This site on the PhnB-like domain-containing protein asks a binder to do two chemical jobs at once: cover exposed aromatic and methionine side chains, and supply hydrogen-bond partners for the polar groups and strand backbone beside them. The binder here was a nanobody. All structures and binding outcomes below came from computation, not experiment.

Target sequence: MTSLGVYLNFPGTCEEALNFYKTAFAGADVTMQRFGETPVEVTDETRNLVMHAEFKAGDVHFMASDCPPGMEFKLGTNVTLSLQVGDADEQTRLFDTLSQAGNVGMPLQETFWGARFGMLTDRFGVNWMLNHELKK

Starting nanobody: QVQLVESGGGLVQAGGSLRLSCVVSGSLFSTADLGWYRQAPGKQRELVAAITSGGSTHYVDSVKGRFTISKDNAKKTVYLQMNSLKPEDTADYFCNLMVIGAGGYSVWGQGTQVTVSS

Computed backbone of the complex, before any changes:
Amino acid sequence: MTSLGVYLNFPGTCEEALNFYKTAFAGADVTMQRFGETPVEVTDETRNLVMHAEFKAGDVHFMASDCPPGMEFKLGTNVTLSLQVGDADEQTRLFDTLSQAGNVGMPLQETFWGARFGMLTDRFGVNWMLNHELKK
Amino acid sequence: QVQLVESGGGLVQAGGSLRLSCVVSGSLFSTADLGWYRQAPGKQRELVAAITSGGSTHYVDSVKGRFTISKDNAKKTVYLQMNSLKPEDTADYFCNLMVIGAGGYSVWGQGTQVTVSS
């Protein structure tokens, strides 16, 4: 039994990012454990950083944490999180919310695979694609 | 950056033919998915035909058998051959280039008007 999970890393902005995602995904249940709540040695700089968090809103589920100061953090383009959205109005709302202060690579448009589809990078550097299958 | 310029629109009698062209400037032509869309007054922009980077084609039912999408990689041009035109084909026609990878990329032309008279 092997499963795949999503683990997001942030450069000290994890709590801000999770609060942002709570505005996008309704009914989110978020748990956080900060470095200052663990036996790990901390400074004023690291005490409130997120050592581990879990975000769950319906079928949207991921874990997240902050990289410690001094660790190199780089944004990439090689991974994109794919949301399948069952309602076109919800897709539009979610796309507009996630793209606030981010970058829209592909505005929502009808595609040849029979879906309304768009792509964005949010303001925390997370890449998203949103797909809504159009009914025949 | 990438720019798309459509041409070949105009006024044509029902039953007639037109060939639309879309010239793509820039480097993504051979790797992108290309499409023709149309928008009639008061309606949403809708897909008409698409050709993938690999050459597979897709058509909406209302144009299947009448329209043909094709491309010329050397000229960086995508075409829409429109035969057996009907008044309901009247619309602004837009070329689109899209790349799904690496955060996504989508760009549109300015459009070319096609008017089919009865």

Numbering runs sequentially along each chain, without an antibody scheme. Every change was made in the nanobody, starting from the incumbent, the best design up to that point.

## Trial 1

N96S, G103L and G104E all fell in CDR3. N96 had hydrogen-bonded to target Q109, while both glycines had grazed target G105 and M119. The modelled interaction got much weaker, with no reliable pose. Serine may have been too short to reach Q109, or the loop may have needed a glycine's flexibility.

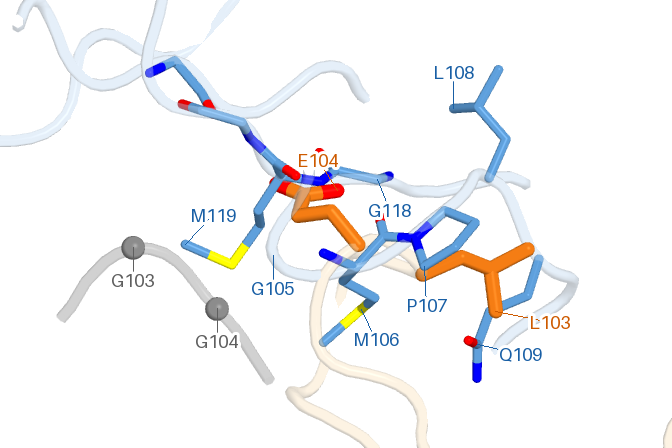
G103L and G104E overlaid on the earlier pose near target G105, M106 and M119, with old side chains gray, new ones orange and target residues blue. Only one of the repeated predictions is pictured each time, with dashes for its possible hydrogen bonds; a bond that most other predictions lack is treated as absent in the text.

## Trial 2

G103D, Y105V and S106L came next. G103 and Y105 had touched the target only lightly, but S106 had paired backbones with target G105, packed against M106 and hydrogen-bonded to Q109. The variant was far inferior by the score and could not be placed confidently. Leucine lacks a hydroxyl, so a lost polar contact was one possible cause.

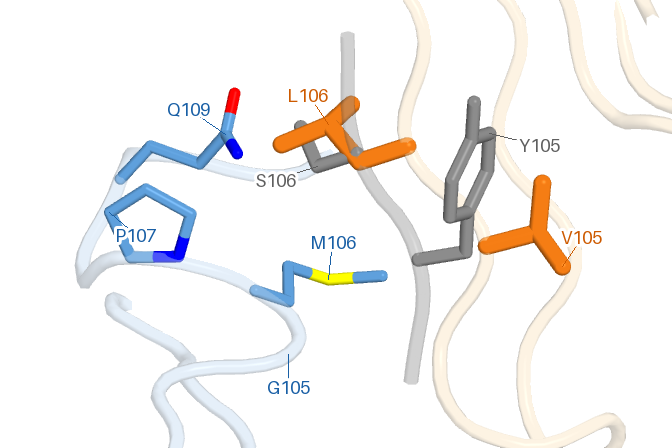
S106L and Y105V beside target G105, M106 and Q109.

## Trial 3

D33K reversed the charge of a CDR1 residue lying against target F112, and Y105V shrank a side chain that brushed target G105 and M106. The modelled interaction weakened sharply, leaving the pose uncertain. A long lysine may have fitted poorly beside F112, though valine could equally have been responsible.

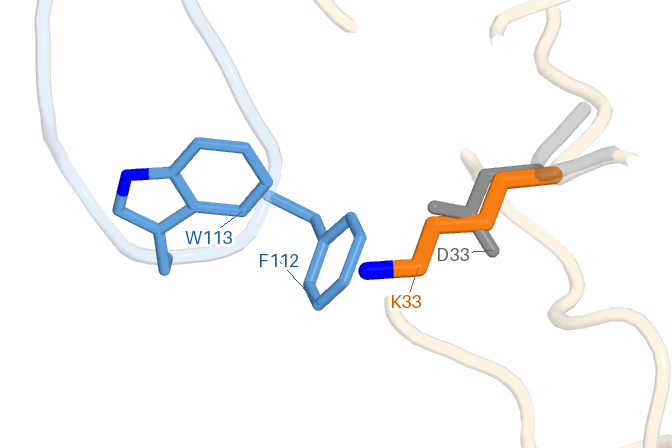
D33K near target F112 and W113.

## Trial 4

N96K replaced the partner of target Q109, while G103S and G104N added polar side chains to the glycines near target M119. By the score this was far inferior, and no dependable pose emerged. Lysine cannot accept a hydrogen bond as asparagine can, but the stiffer loop was also a suspect.

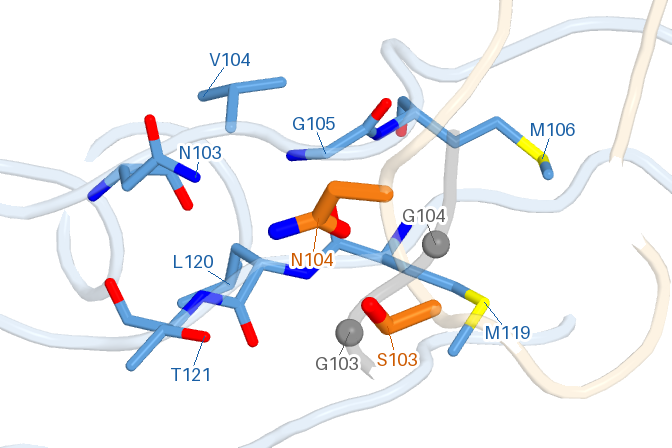
G103S and G104N overlaid on the earlier pose near target G105, M119 and L120.

## Trial 5

G104F and Y105E altered two residues that had skimmed target G105 and M106. The modelled interaction became far weaker, without a credible pose. Since neither original residue made substantial contact, crowding or an altered loop shape seemed likelier than a lost interaction.

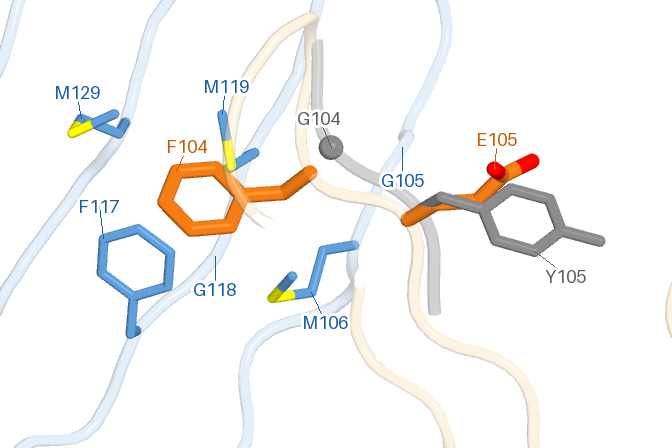
G104F and Y105E overlaid on the earlier pose near target M106, F117 and M119.

## Trial 6

D33L, N96I and G104P changed a neighbor of target F112, the partner of target Q109 and a glycine in light contact. The result was far inferior by the score, its placement unresolved. Isoleucine cannot form a side-chain hydrogen bond and proline restricts the backbone, either of which might have mattered.

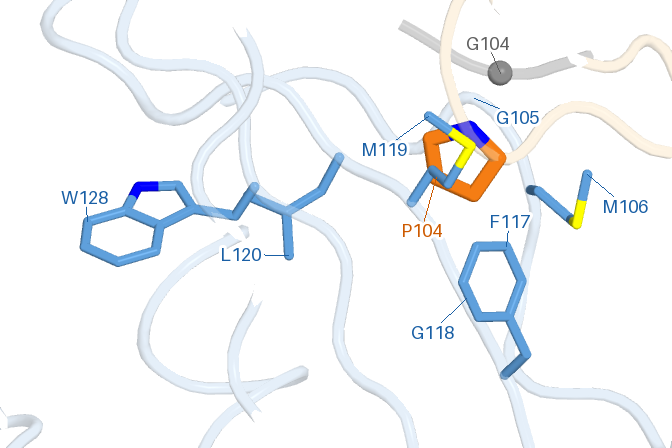
G104P overlaid on the earlier pose near target G105, M106 and M119.

## Trial 7

M98Y and I100V changed the hydrophobic center of CDR3. M98 had rested on target M106, T111, F112 and W113, and I100 on target W113, F117 and M119. The modelled interaction got much weaker, and no pose was trustworthy. Rigid tyrosine may not have fitted where flexible methionine did, while valine offered less covering surface.

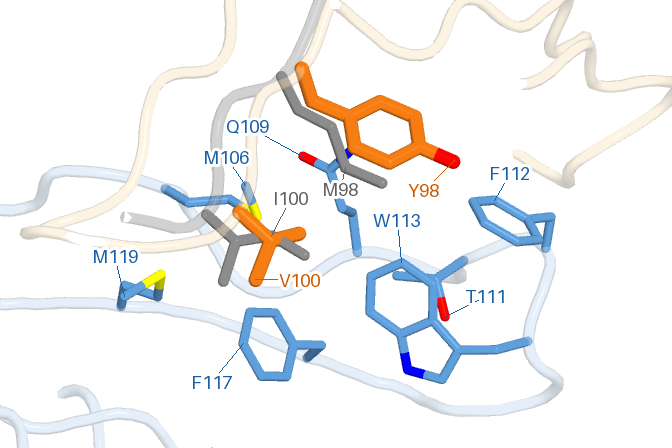
I100V and M98Y among target M106, F112, W113 and F117.

## Trial 8

V99L changed a residue just touching target M106, and I100W enlarged the one against target W113, F117 and M119. This was inferior by the score, again without a secure pose. Tryptophan may have been too large, or position 99 may have preferred a β-branched residue.

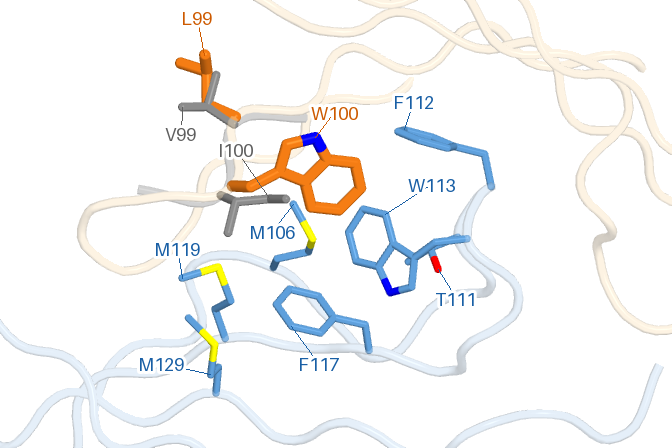
I100W and V99L near target M106, W113, F117 and M119.

## Trial 9

M98T shortened the side chain spanning target M106 to W113, and G104L added bulk near target M119. A far weaker modelled interaction followed, with no convincing placement. Threonine probably lacked methionine's reach, although leucine at 104 confounded that reading.

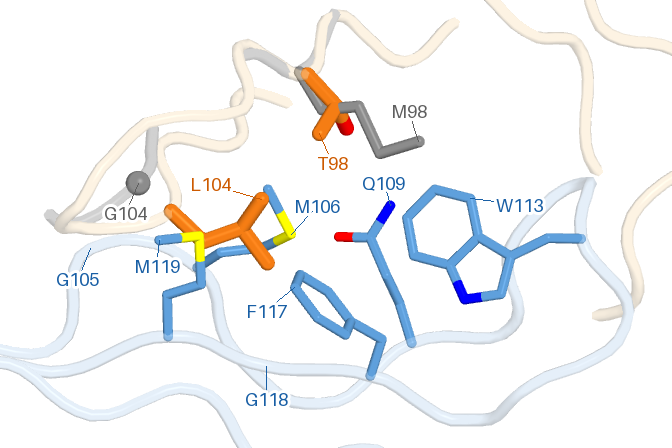
M98T and G104L overlaid on the earlier pose near target M106, W113 and M119.

## Trial 10

D33N neutralized the neighbor of target F112, I100F put a ring against target W113 and F117, and S106G stripped the side chain from the partner of target G105 and Q109. The combination was far inferior by the score and gave no reliable pose. Losing serine's hydroxyl could have contributed, but no change was isolated.

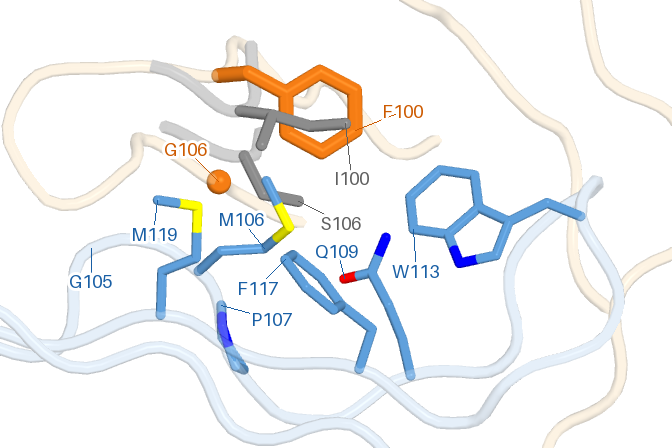
I100F and S106G near target M106, Q109, W113 and F117.

## Trial 11

T52I changed a CDR2 residue resting on target F112, and Y105G removed a ring that grazed target G105 and M106. The modelled interaction got weaker. I52 still lay on F112, and the new glycine made only faint contacts. Binder A102 gained packing on target T77 while I100 lost it on target M119, suggesting that CDR3 had shifted.

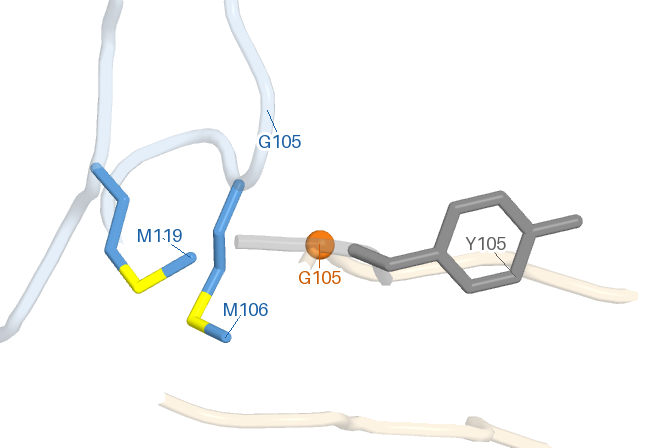
Y105G near target G105, M106 and M119.

## Trial 12

V99L, at the edge of target M106, was paired with S106R, at the residue bonded to target G105 and Q109. By the score the pair was far inferior, and its pose was indeterminate. Arginine may have been too bulky for such a close backbone pairing.

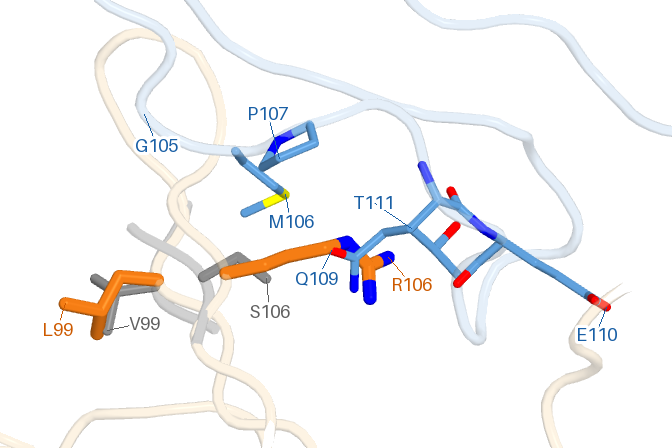
S106R and V99L overlaid on the earlier pose near target G105, M106 and Q109.

## Trial 13

A102G, G103R and Y105K replaced three lightly engaged residues: A102 near target T77, G103 near target G105, M119 and L120, and Y105 near target M106. The variant was superior by the score and became the incumbent, carrying all three changes forward.

R103 hydrogen-bonded to the backbone of target G76 and to N127, and packed on T77 and T121. G102 and K105 stayed peripheral. Arginine's long arm and multiple donors plausibly reached a polar patch beyond the shorter residues tried here, though it was not tested alone.

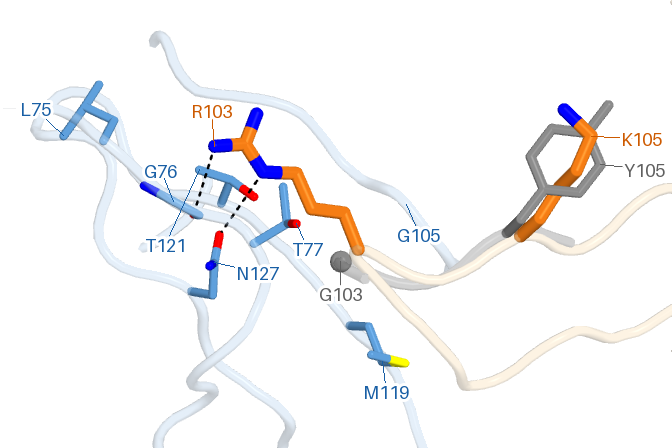
G103R and Y105K with target G76, T77, T121 and N127.

## Trial 14

I100F again replaced the isoleucine on target W113, F117 and M119, now with G101S at a position lacking steady contact. The modelled interaction got stronger, and both changes joined the incumbent.

F100 packed on target M106, T111, F112, W113 and F117, while S101 grazed M119. Binder M98 lost its packing on F112 and W113, and binder W108 lost its packing on Q109. The ring apparently took over part of methionine's job in this aromatic patch. Trial 10 had therefore probably suffered from its other changes or its different loop.

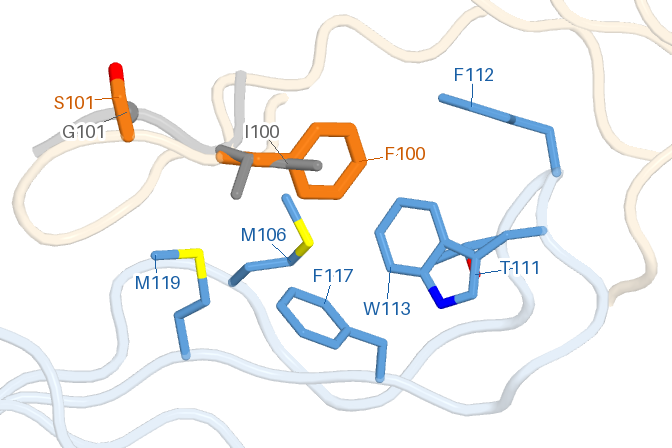
I100F and G101S near target M106, F112, W113 and F117.

## Trial 15

L28E changed a CDR1 residue with no steady target contact, and V99I enlarged one brushing target M106 and M119. The pair was superior by the score and entered the incumbent. E28 still made no steady contact and I99 kept the same faint ones, so the contacts did not explain the gain.

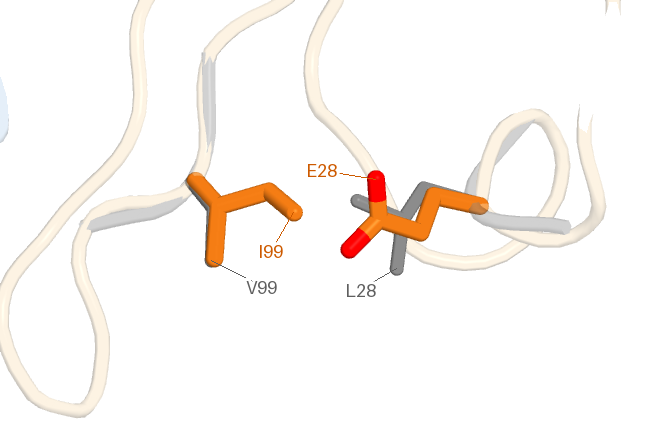
V99I and L28E, with no target residue close enough to draw.

## Trial 16

E28L and I99V reversed those two peripheral changes, while R103G removed the side chain engaging target G76, T77, T121 and N127. The modelled interaction got weaker. G103 only skimmed the surface, and F100 traded packing on target T111 for M119. The lost hydrogen bonds were a plausible cause, but undoing trial 15 could also have accounted for the decline.

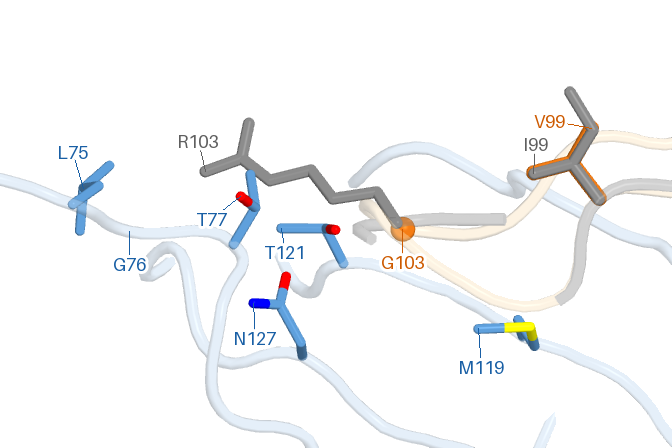
R103G and I99V with target G76, T77, T121 and N127.

## Trial 17

G104L filled out the glycine near target G105 and M119, and S106R replaced the serine bonded to target G105 and Q109. The variant was far inferior by the score, with no dependable pose. That matched every earlier substitution at either position, suggesting little room there, although none was made alone.

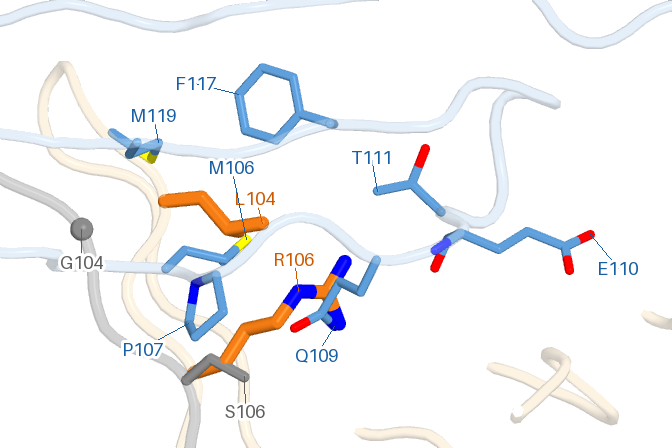
S106R and G104L overlaid on the earlier pose near target M106, Q109 and M119.

## What the predictions favor

The best design came from trial 15 and carried L28E, V99I, I100F, G101S, A102G, G103R and Y105K. It was far superior to the start by the score, with a moderately confident predicted interface.

Final nanobody: QVQLVESGGGLVQAGGSLRLSCVVSGSEFSTADLGWYRQAPGKQRELVAAITSGGSTHYVDSVKGRFTISKDNAKKTVYLQMNSLKPEDTADYFCNLMIFSGRGKSVWGQGTQVTVSS

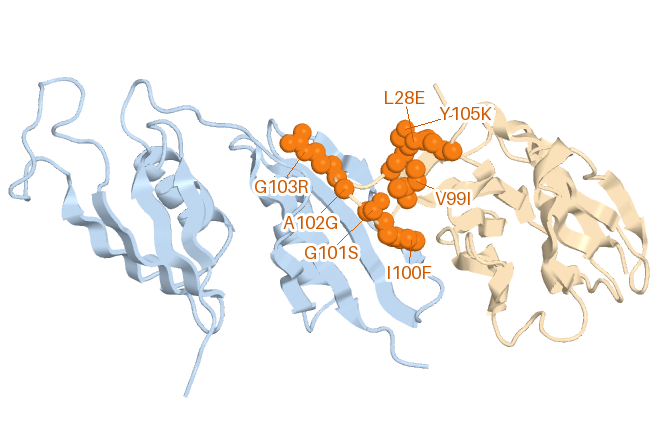
The final complex, with the target pale blue, the binder pale orange and side chains that differ from the start as orange spheres.

The predictions favored covering the target's hydrophobic patch around M106, F112, W113 and F117 with phenylalanine at binder position 100, backed by flexible M98. Binder D33, L47, A50, T52 and H58 also surrounded target F112.

Along the target's G105 to E110 stretch, they favored keeping the hydrogen bonds. Binder Y37, N96 and S106 all engaged Q109, S106 paired with the G105 backbone, and framework Y37 and L47 bonded to E110. At binder position 103, a long donor such as arginine suited target G76 and N127.

The changes to avoid were side chains at binder G104 and replacements of D33, N96, M98 or S106. Every variant containing one had a much weaker modelled interaction, though each also carried other changes, so these remain cautions rather than isolated effects.